Client: The target is a bacterial phosphoserine phosphatase, with this sequence: MNVYDFDGTIFYSDCSIGFAFWCMKVHPKLWFTFFPGMIWSFIKYKAGVIPNYRLQRNLFSYLTMIDDYDIQIERYWDKYEKRISAWYLAQKRPDDLIISASPECIIGPIAKRLGVKYIATKYDREFGVFLNNLMYAKEKARYIFDHGFPVIDNFYSDSLADTPLALCAEKAYFVKDKATTVVDWPDLDGETMGIVKEKIDTGWNIHLKED

The starting minibinder is: SRIFNMFYEKLVSLKRAGVKLSLKERKEIKKEYREKLIAAGIYSEETSKQLNYIAFRVEFELP

Predicted complex (target, then binder):
């Protein structure tokens, strides 16, 4: 089984942020009802006041504020599906898995167009809550093991935060230049592994069970 | 099952001793224990996944 991160790996940009700005353009009220809160949350996150989980919850909140989601998500992907990388399309297989921290309601439609499987963050648009852990870093690996997925033959990502999955793959590739350039996963020395682990651990996730 | 315990103990002992393994070195240790599973005639998709699970747990989930 081949496994791919989405944003910055096989898709040129960030789909959750891109769809947020799409919705703000279609629904100008979101500039006042959503955007100031998003900016404030980002400032608090950079200042260490809130964890990654809370930042992501706030960044997704616009999804609860629109009543034409089903129409807008299809129009968004009609325009932006062309940003799927050519190198991925050339090697795409029906048994591929997309695994992403982005909302499942955004990832699902594009994964269905591609004809591939997907795992993403389950965000309830009615109540504005997460229904699973943020599909980030260690949670990606934990989910794969907990749900009995096949061995990962090839793994692709643009972020060292995905090193837990890279360690579990038979072969791992790092994607540079916003989903454009594929190289071997870096051989991280012991000190760099420690830095990566620390950075992953500062991103708080919703855990279904603590050890 | 004995091979998995040996792999786990190897990784935990290195971590406890303060050895800072590179990503490549971690993969080479896993390969060593893969060869032990092959030699014992029990290498499979399931036993390969178990090696990956142990490596993930020791490196990223244990203190």
């Amino acid at each position: 089984m081949n496994v791919y991160d989405f944003d910055g790996t096989i898709f040129y940009s960030d789909c959750s942020i891109g769809f947020a700005f799409w919705c703000m353009k279609v629904h100008p009220k979101l500039w006042f009802t959503f955007f100031p809160g998003m900016i404030w949350s980002f400032i608090k996150y950079k200042a260490g006041v809130i964890p990654n989980y809370r930042l992501q919850r706030n960044l997704f909140s616009y999804l609860t504020m629109i009543d034409d989601y089903d129409i807008q998500i299809e129009r968004y992907w009609d325009k932006y599906e062309k940003r799927i990388s050519a190198w991925y399309l050339a090697q795409k297989r029906p048994d591929d898995l997309i695994i992403s921290a982005s909302p499942e309601c955004i990832i699902g439609p594009i994964a269905k167009r591609l004809g591939v499987k997907y795992i993403a963050t389950k965000y309830d648009r009615e109540f504005g809550v997460f229904l699973n852990n943020l599909m980030y870093a260690k949670e990606k690996a934990r989910y794969i093991f907990d749900h009995g997925f096949p061995v990962i033959d090839n793994f692709y990502s643009d972020s060292l935060a995905d090193t837990p999955l890279a360690l579990c793959a038979e072969k791992a590739y790092f994607v540079k230049d916003k989903a454009t350039t594929v190289v071997d996963w870096p051989d991280l020395d012991g000190e760099t592994m420690g830095i990566v682990k620390e950075k992953i651990d500062t991103g708080w996730n919703i855990h279904l069970k603590e050890d | 099952s004995r091979i998995f315990n040996m792999f786990y103990e190897k990784l935990v002992s290195l971590k406890r001793a303060g050895v800072k393994l590179s990503l490549k070195e971690r993969k080479e240790i896993k390969k060593e224990y893969r060869e032990k599973l092959i030699a014992a005639g029990i290498y499979s998709e399931e036993t390969s996944k178990q090696l990956n699970y142990i490596a993930f747990r020791v490196e990223f989930e244990l203190p």

Consultant: All the structures and binding effects discussed here are computed, not measured.

Client: How does the binder fare with L23H, R26M, K27S and E61N together?

Consultant: It ranks far worse than the start. In helix 2, Leu23 packs against target Leu167 and Met193 and shares a backbone hydrogen bond with Leu188; histidine trades these for target Ala166 and Trp185. Met26 loses most of the arginine's packing, and Ser27 drops a hydrogen bond to target Ala166. In helix 3, Asn61 gives up the salt bridge to target Arg142. Any of these losses could contribute.

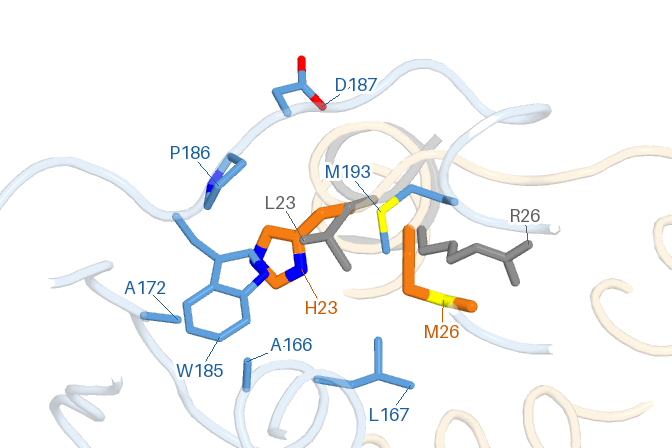
L23H and R26M, with old side chains in gray, new ones in orange and target residues, including Leu167, Trp185 and Met193, in blue. Only one of the repeated predictions is pictured each time, with dashes for its possible hydrogen bonds; the text counts only contacts that most of the models share.

Client: What about E45F alone?

Consultant: Predicted affinity falls. Glu45, in binder helix 3, rests against target Val151 and hydrogen-bonds to its backbone. Phenylalanine keeps the packing, but its side chain cannot make that bond, which probably explains the drop.

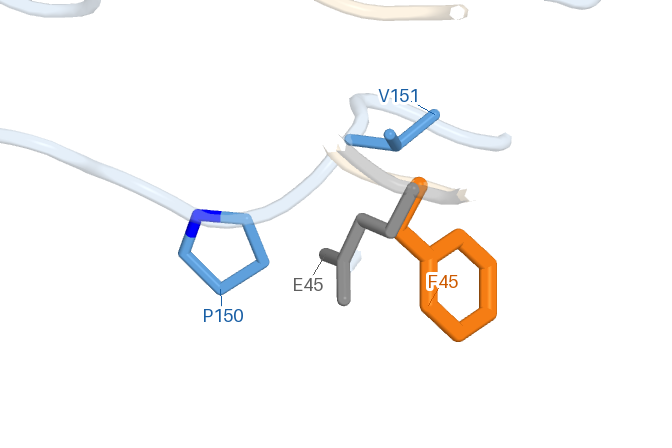
E45F beside target Pro150 and Val151.

Client: And E45Y?

Consultant: This also ranks worse than the start. Tyrosine lies against target Val151, but its hydroxyl does not restore the bond to the backbone. A new hydrogen bond from binder Ser48 to target Glu170 apparently cannot compensate.

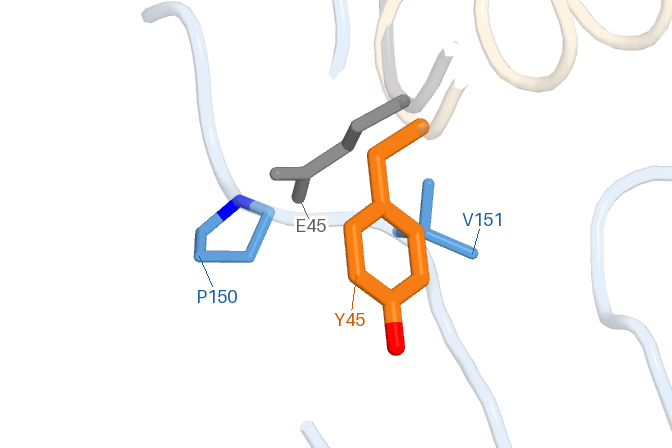
E45Y beside target Pro150 and Val151.

Client: What happens with S22L, K30I, R34N and E45V?

Consultant: The variant ranks far worse. Its placement on the target is too uncertain for new contacts to be described. In the start, the loop residue Ser22 touches target Asp189, Lys30 and Glu45 bond to the target backbone at Leu167 and Val151, and Arg34 pairs with target Glu170. Removing several polar anchors at once is a plausible cause.

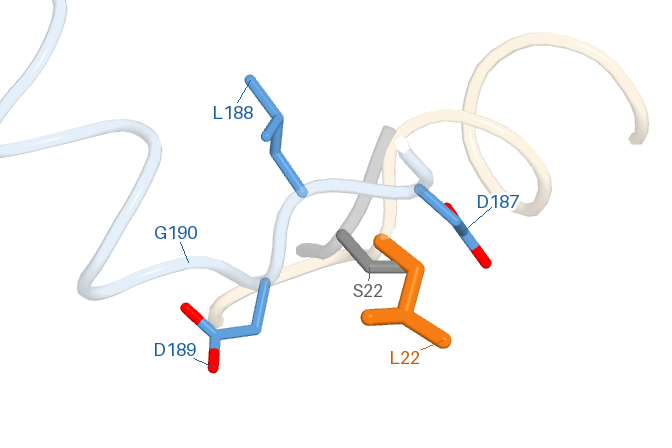
S22L with the target stretch from Asp187 to Gly190.

Client: How does F4L compare?

Consultant: It ranks better and becomes the current lead. Position 4 is in binder helix 1, where neither phenylalanine nor leucine has a lasting contact with the target. Elsewhere, binder Ala55 now packs against target Leu167. The smaller side chain may let the helices settle differently, but the contacts offer no direct explanation.

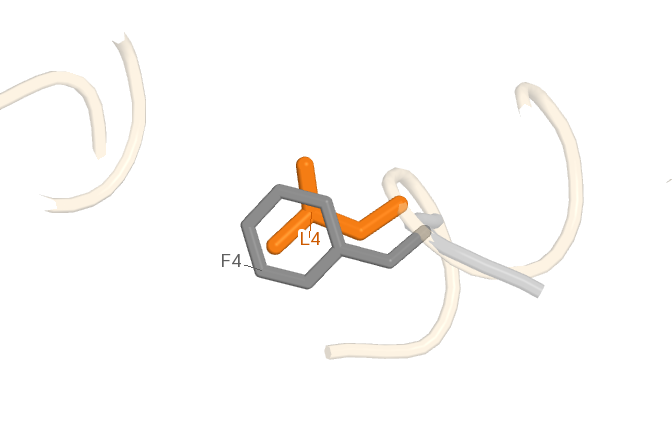
F4L, with no target residue near enough to show.

Client: On that lead, what do L21V, K27E, S48L and E61K do?

Consultant: They lower predicted affinity. Two are charge reversals: Glu27 loses the lysine's hydrogen bonds to the target backbone at Ala166 and Ala169, and Lys61 loses the salt bridge to target Arg142. Val21, in a binder loop, remains marginal to the interface, while Leu48 adds packing against target Val151 and Glu170. The reversals look like the main cost, though neither is tested alone.

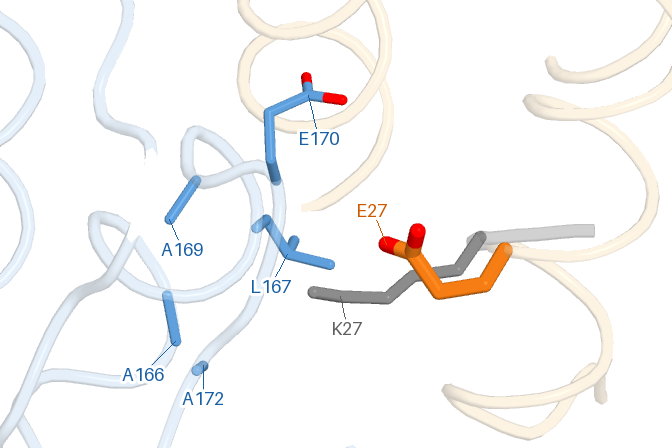
K27E near target Ala166, Leu167, Ala169 and Glu170.

Client: What of L23F, K31R, N52R and F56Y?

Consultant: That combination ranks far worse than the current lead. Much of the interface survives: Phe23 touches more of the target than leucine does, Arg52 keeps the bond to the backbone of target Cys168, and Tyr56 adds one to target Lys138. Position 31 stays out of steady contact. However, positions 52 and 56 both leave target Phe145, and binder Lys27 and Ala55 stop packing against target Leu167. The larger side chains may disturb the fit, but no single one can be blamed.

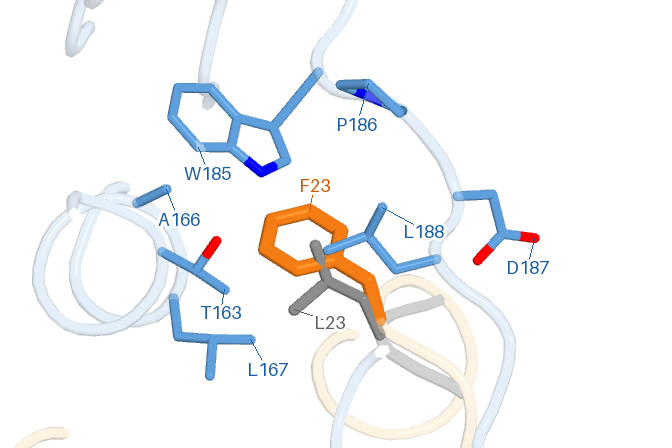
L23F among target Thr163, Leu167, Trp185 and Leu188.

Client: And K36M?

Consultant: The ranking is about the same, so the lead stays. Neither side chain at this helix 2 position engages the target steadily, which fits the lack of effect.

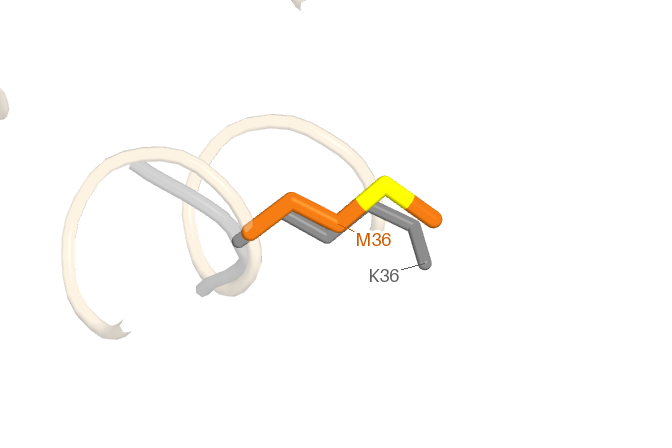
K36M, with no target residue close enough to draw.

Client: What does F56H do?

Consultant: Predicted affinity falls sharply. Phe56, in binder helix 3, sits among target Lys138, Ala141, Phe145, Pro164 and Cys168. Histidine keeps most of these neighbors but loses Pro164, and the salt bridge from binder Glu61 to target Arg142 also goes. A smaller, more polar ring seems poorly suited to this largely nonpolar pocket.

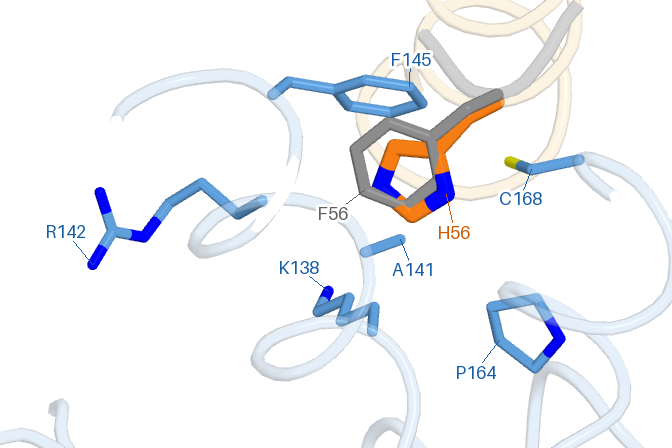
F56H amid target Lys138, Ala141, Phe145, Pro164 and Cys168.

Client: And F56N at the same position?

Consultant: It too ranks far worse. Asparagine hydrogen-bonds to the backbone of target Pro164 and still touches Cys168, but no longer reaches Lys138, Ala141 or Phe145. Binder Lys27 also loses its bond to target Ala166. The new hydrogen bond is probably a poor exchange for burying a phenyl ring.

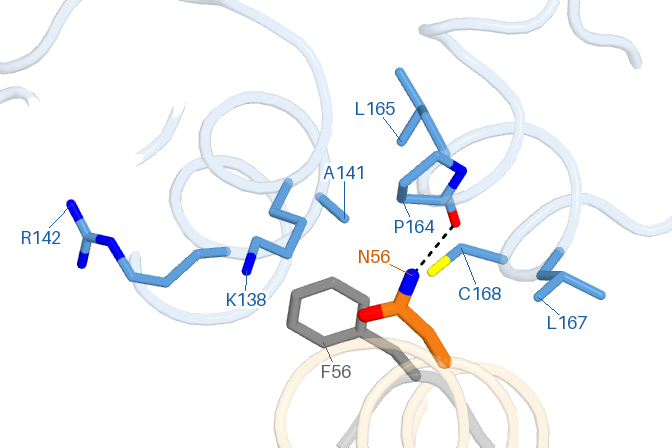
F56N with target Lys138, Ala141, Pro164 and Cys168.

Client: How does K27R fare?

Consultant: Predicted affinity is essentially unchanged, and the lead keeps lysine. Arginine makes the same hydrogen bonds to the target backbone at Ala166 and Ala169, though the packing against Leu167 lapses. Offering a positively charged donor to those carbonyls may be what matters here.

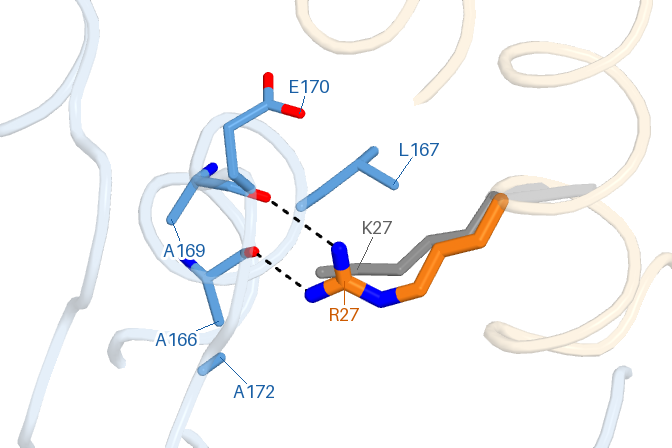
K27R beside target Ala166, Leu167 and Ala169.

Client: What does E45F do now that F4L is present?

Consultant: It ranks far worse than the current lead. The ring lies against target Pro150 and Val151, but the bond to the Val151 backbone is again missing, and binder Lys49 loses its packing with target Pro150. Both backgrounds suggest that packing cannot replace the glutamate's hydrogen bond.

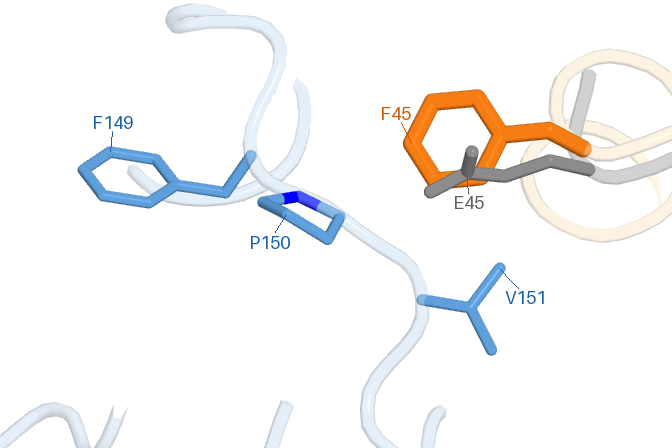
E45F with target Phe149, Pro150 and Val151.

Client: What about E45R, Y53Q, F56N and E61L together?

Consultant: Predicted affinity drops steeply, and no reliable bound arrangement emerges. These changes replace helix 3 residues that bond to target Val151, cover Phe145, fill the pocket beside it and pair with Arg142. F56N is very costly by itself, so the share of the others is unclear.

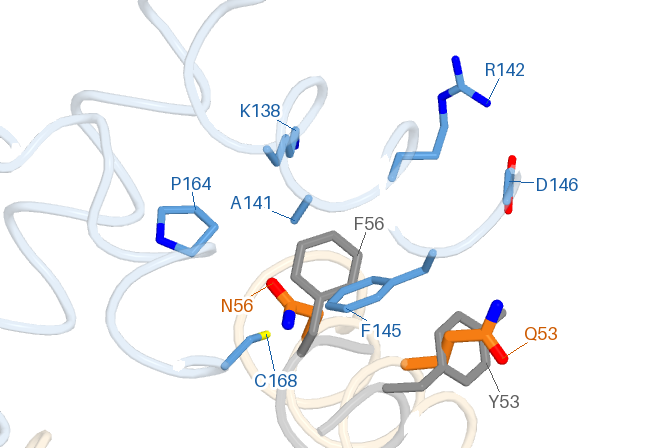
F56N and Y53Q near target Lys138, Arg142, Phe145 and Cys168.

Client: How does E59A compare?

Consultant: It ranks better and joins F4L in the current lead. Glu59, in helix 3, lies against target Leu167 and Met193, whereas alanine only grazes Leu167 and Lys197. Binder Phe60 now reaches target Met193. A likely reading is that this hydrophobic patch is better off without a carboxylate against it, and with room for the neighboring ring.

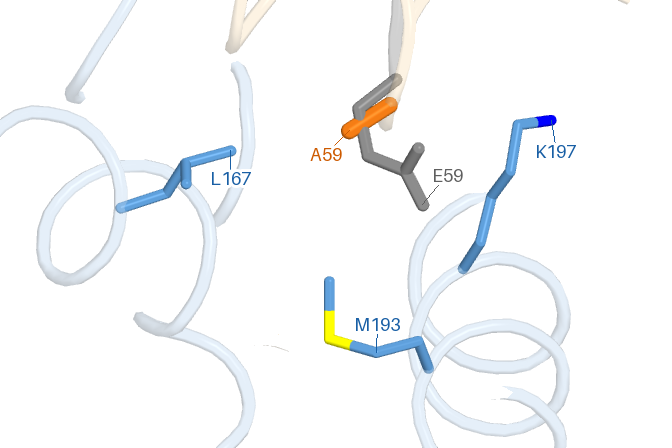
E59A near target Leu167, Met193 and Lys197.

Client: What happens with N52M?

Consultant: The variant ranks far worse than the new lead. Asn52, in helix 3, packs against target Phe145 and Cys168 and hydrogen-bonds to the Cys168 backbone. Methionine holds no stable contact, and binder Glu45 loses its grip on target Val151 too. The short amide may help seat this whole stretch of helix.

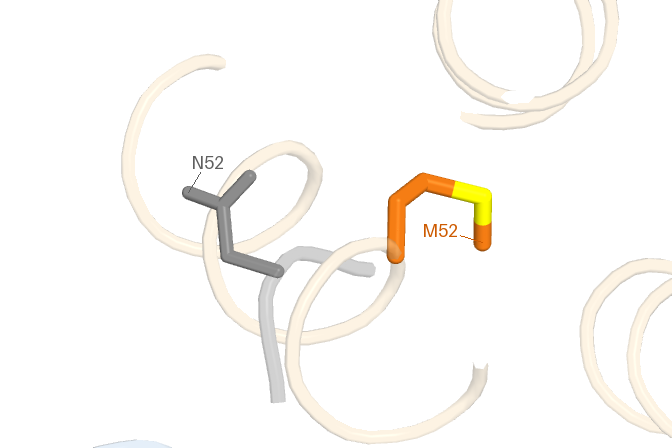
N52M, with the old binder overlaid on the new pose and no target residue near enough to show.

Client: And F7Y?

Consultant: It ranks about level with the lead and is not kept. Neither ring at this helix 1 position has a steady target contact. Binder Phe60 picks up target Ile200, without evident benefit.

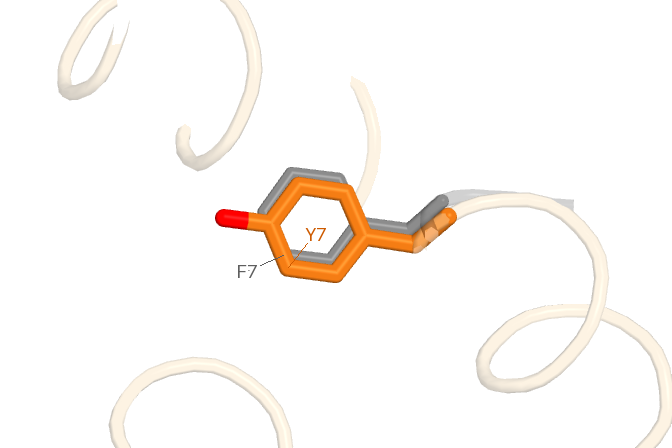
F7Y, with no target residue within drawing range.

Client: What does L62Q do?

Consultant: Predicted affinity holds about steady, so the lead is unchanged. In the binder's terminal loop, leucine and glutamine both merely brush target Lys197. Added packing of binder Phe60 against target Ile200, and of binder Glu61 against target Arg142, makes no clear difference.

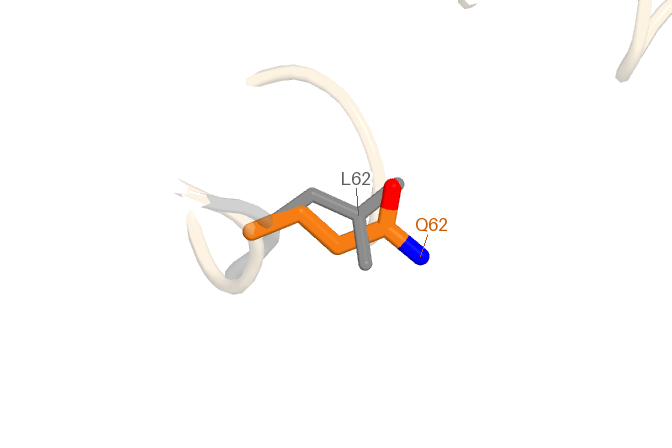
L62Q, with no target residue close enough to appear.

Client: How about R26F, S48Q, K49N and R57Y?

Consultant: Predicted affinity rises, and this variant becomes the current lead. Where Arg26 only skims target Leu167 and Met193, phenylalanine packs against both, a sensible match for nonpolar side chains. In helix 3, Gln48 makes fuller contact with target Val151. Asn49 keeps the lysine's bond to the backbone of target Phe149 while exchanging Pro150 for Phe145 and Val151. Position 57 has no steady contact either way.

Elsewhere, binder Glu61 gains a salt bridge to target Lys138, and the backbone of binder Leu62 bonds to target Lys197. Since the four changes arrive together, the credit belongs to the set.

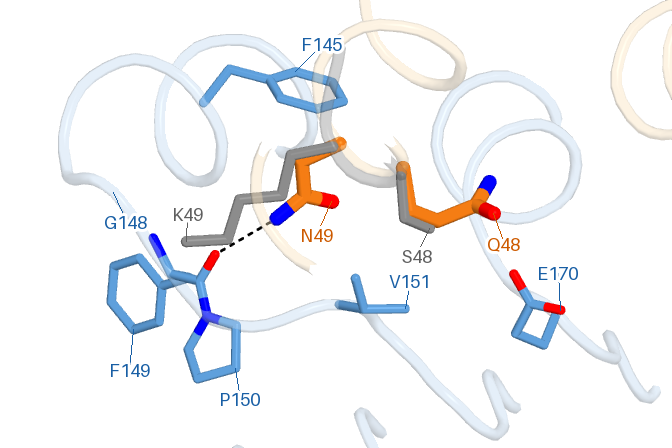
K49N and S48Q near target Phe145, Phe149, Val151 and Glu170.

Client: Which design is best overall?

Consultant: The one carrying F4L, R26F, S48Q, K49N, R57Y and E59A. It ranks far better than the start, and its interface is predicted with confidence.

Its sequence is: SRILNMFYEKLVSLKRAGVKLSLKEFKEIKKEYREKLIAAGIYSEETQNQLNYIAFYVAFELP

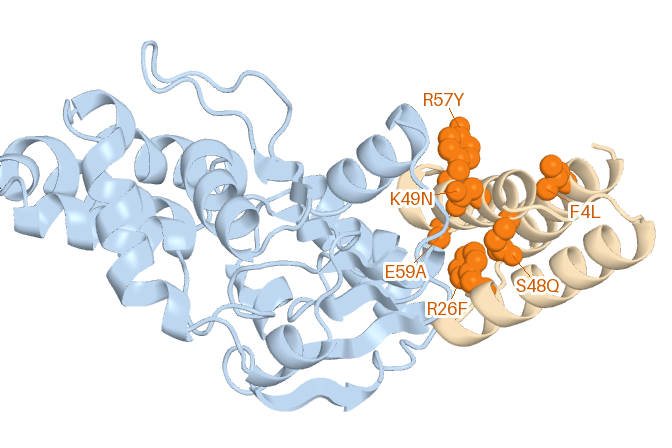
The final complex, with the target in pale blue, the binder in pale orange and side chains that differ from the start as orange spheres.

Client: So what does this target want from a binder?

Consultant: The predictions favor a nonpolar center presented by binder helices 2 and 3. Phe56 fills the pocket formed by target Ala141, Phe145, Pro164 and Cys168, where histidine and asparagine rank far worse. Binder Leu23, Phe26 and Phe60 cover target Leu167 and Met193, although their individual contributions are not isolated. Next to them, at binder position 59, alanine is preferred to glutamate.

Around that center, they favor polar side chains that reach the target's backbone: binder Glu45 to Val151, Asn52 to Cys168, and lysine or arginine at 27 to Ala166 and Ala169. Binder Lys30 and Asn49 make similar bonds, while Arg34 pairs with target Glu170 and Glu61 with target Lys138 and Arg142; these positions are varied only in combinations.

They argue against trading the anchors at binder positions 45 and 52 for hydrophobic bulk, against a smaller polar residue at 56 and, less certainly, against reversing the charges at 27 and 61. Changes away from the interface are often neutral, though leucine is favored over phenylalanine at binder position 4 even without a steady target contact.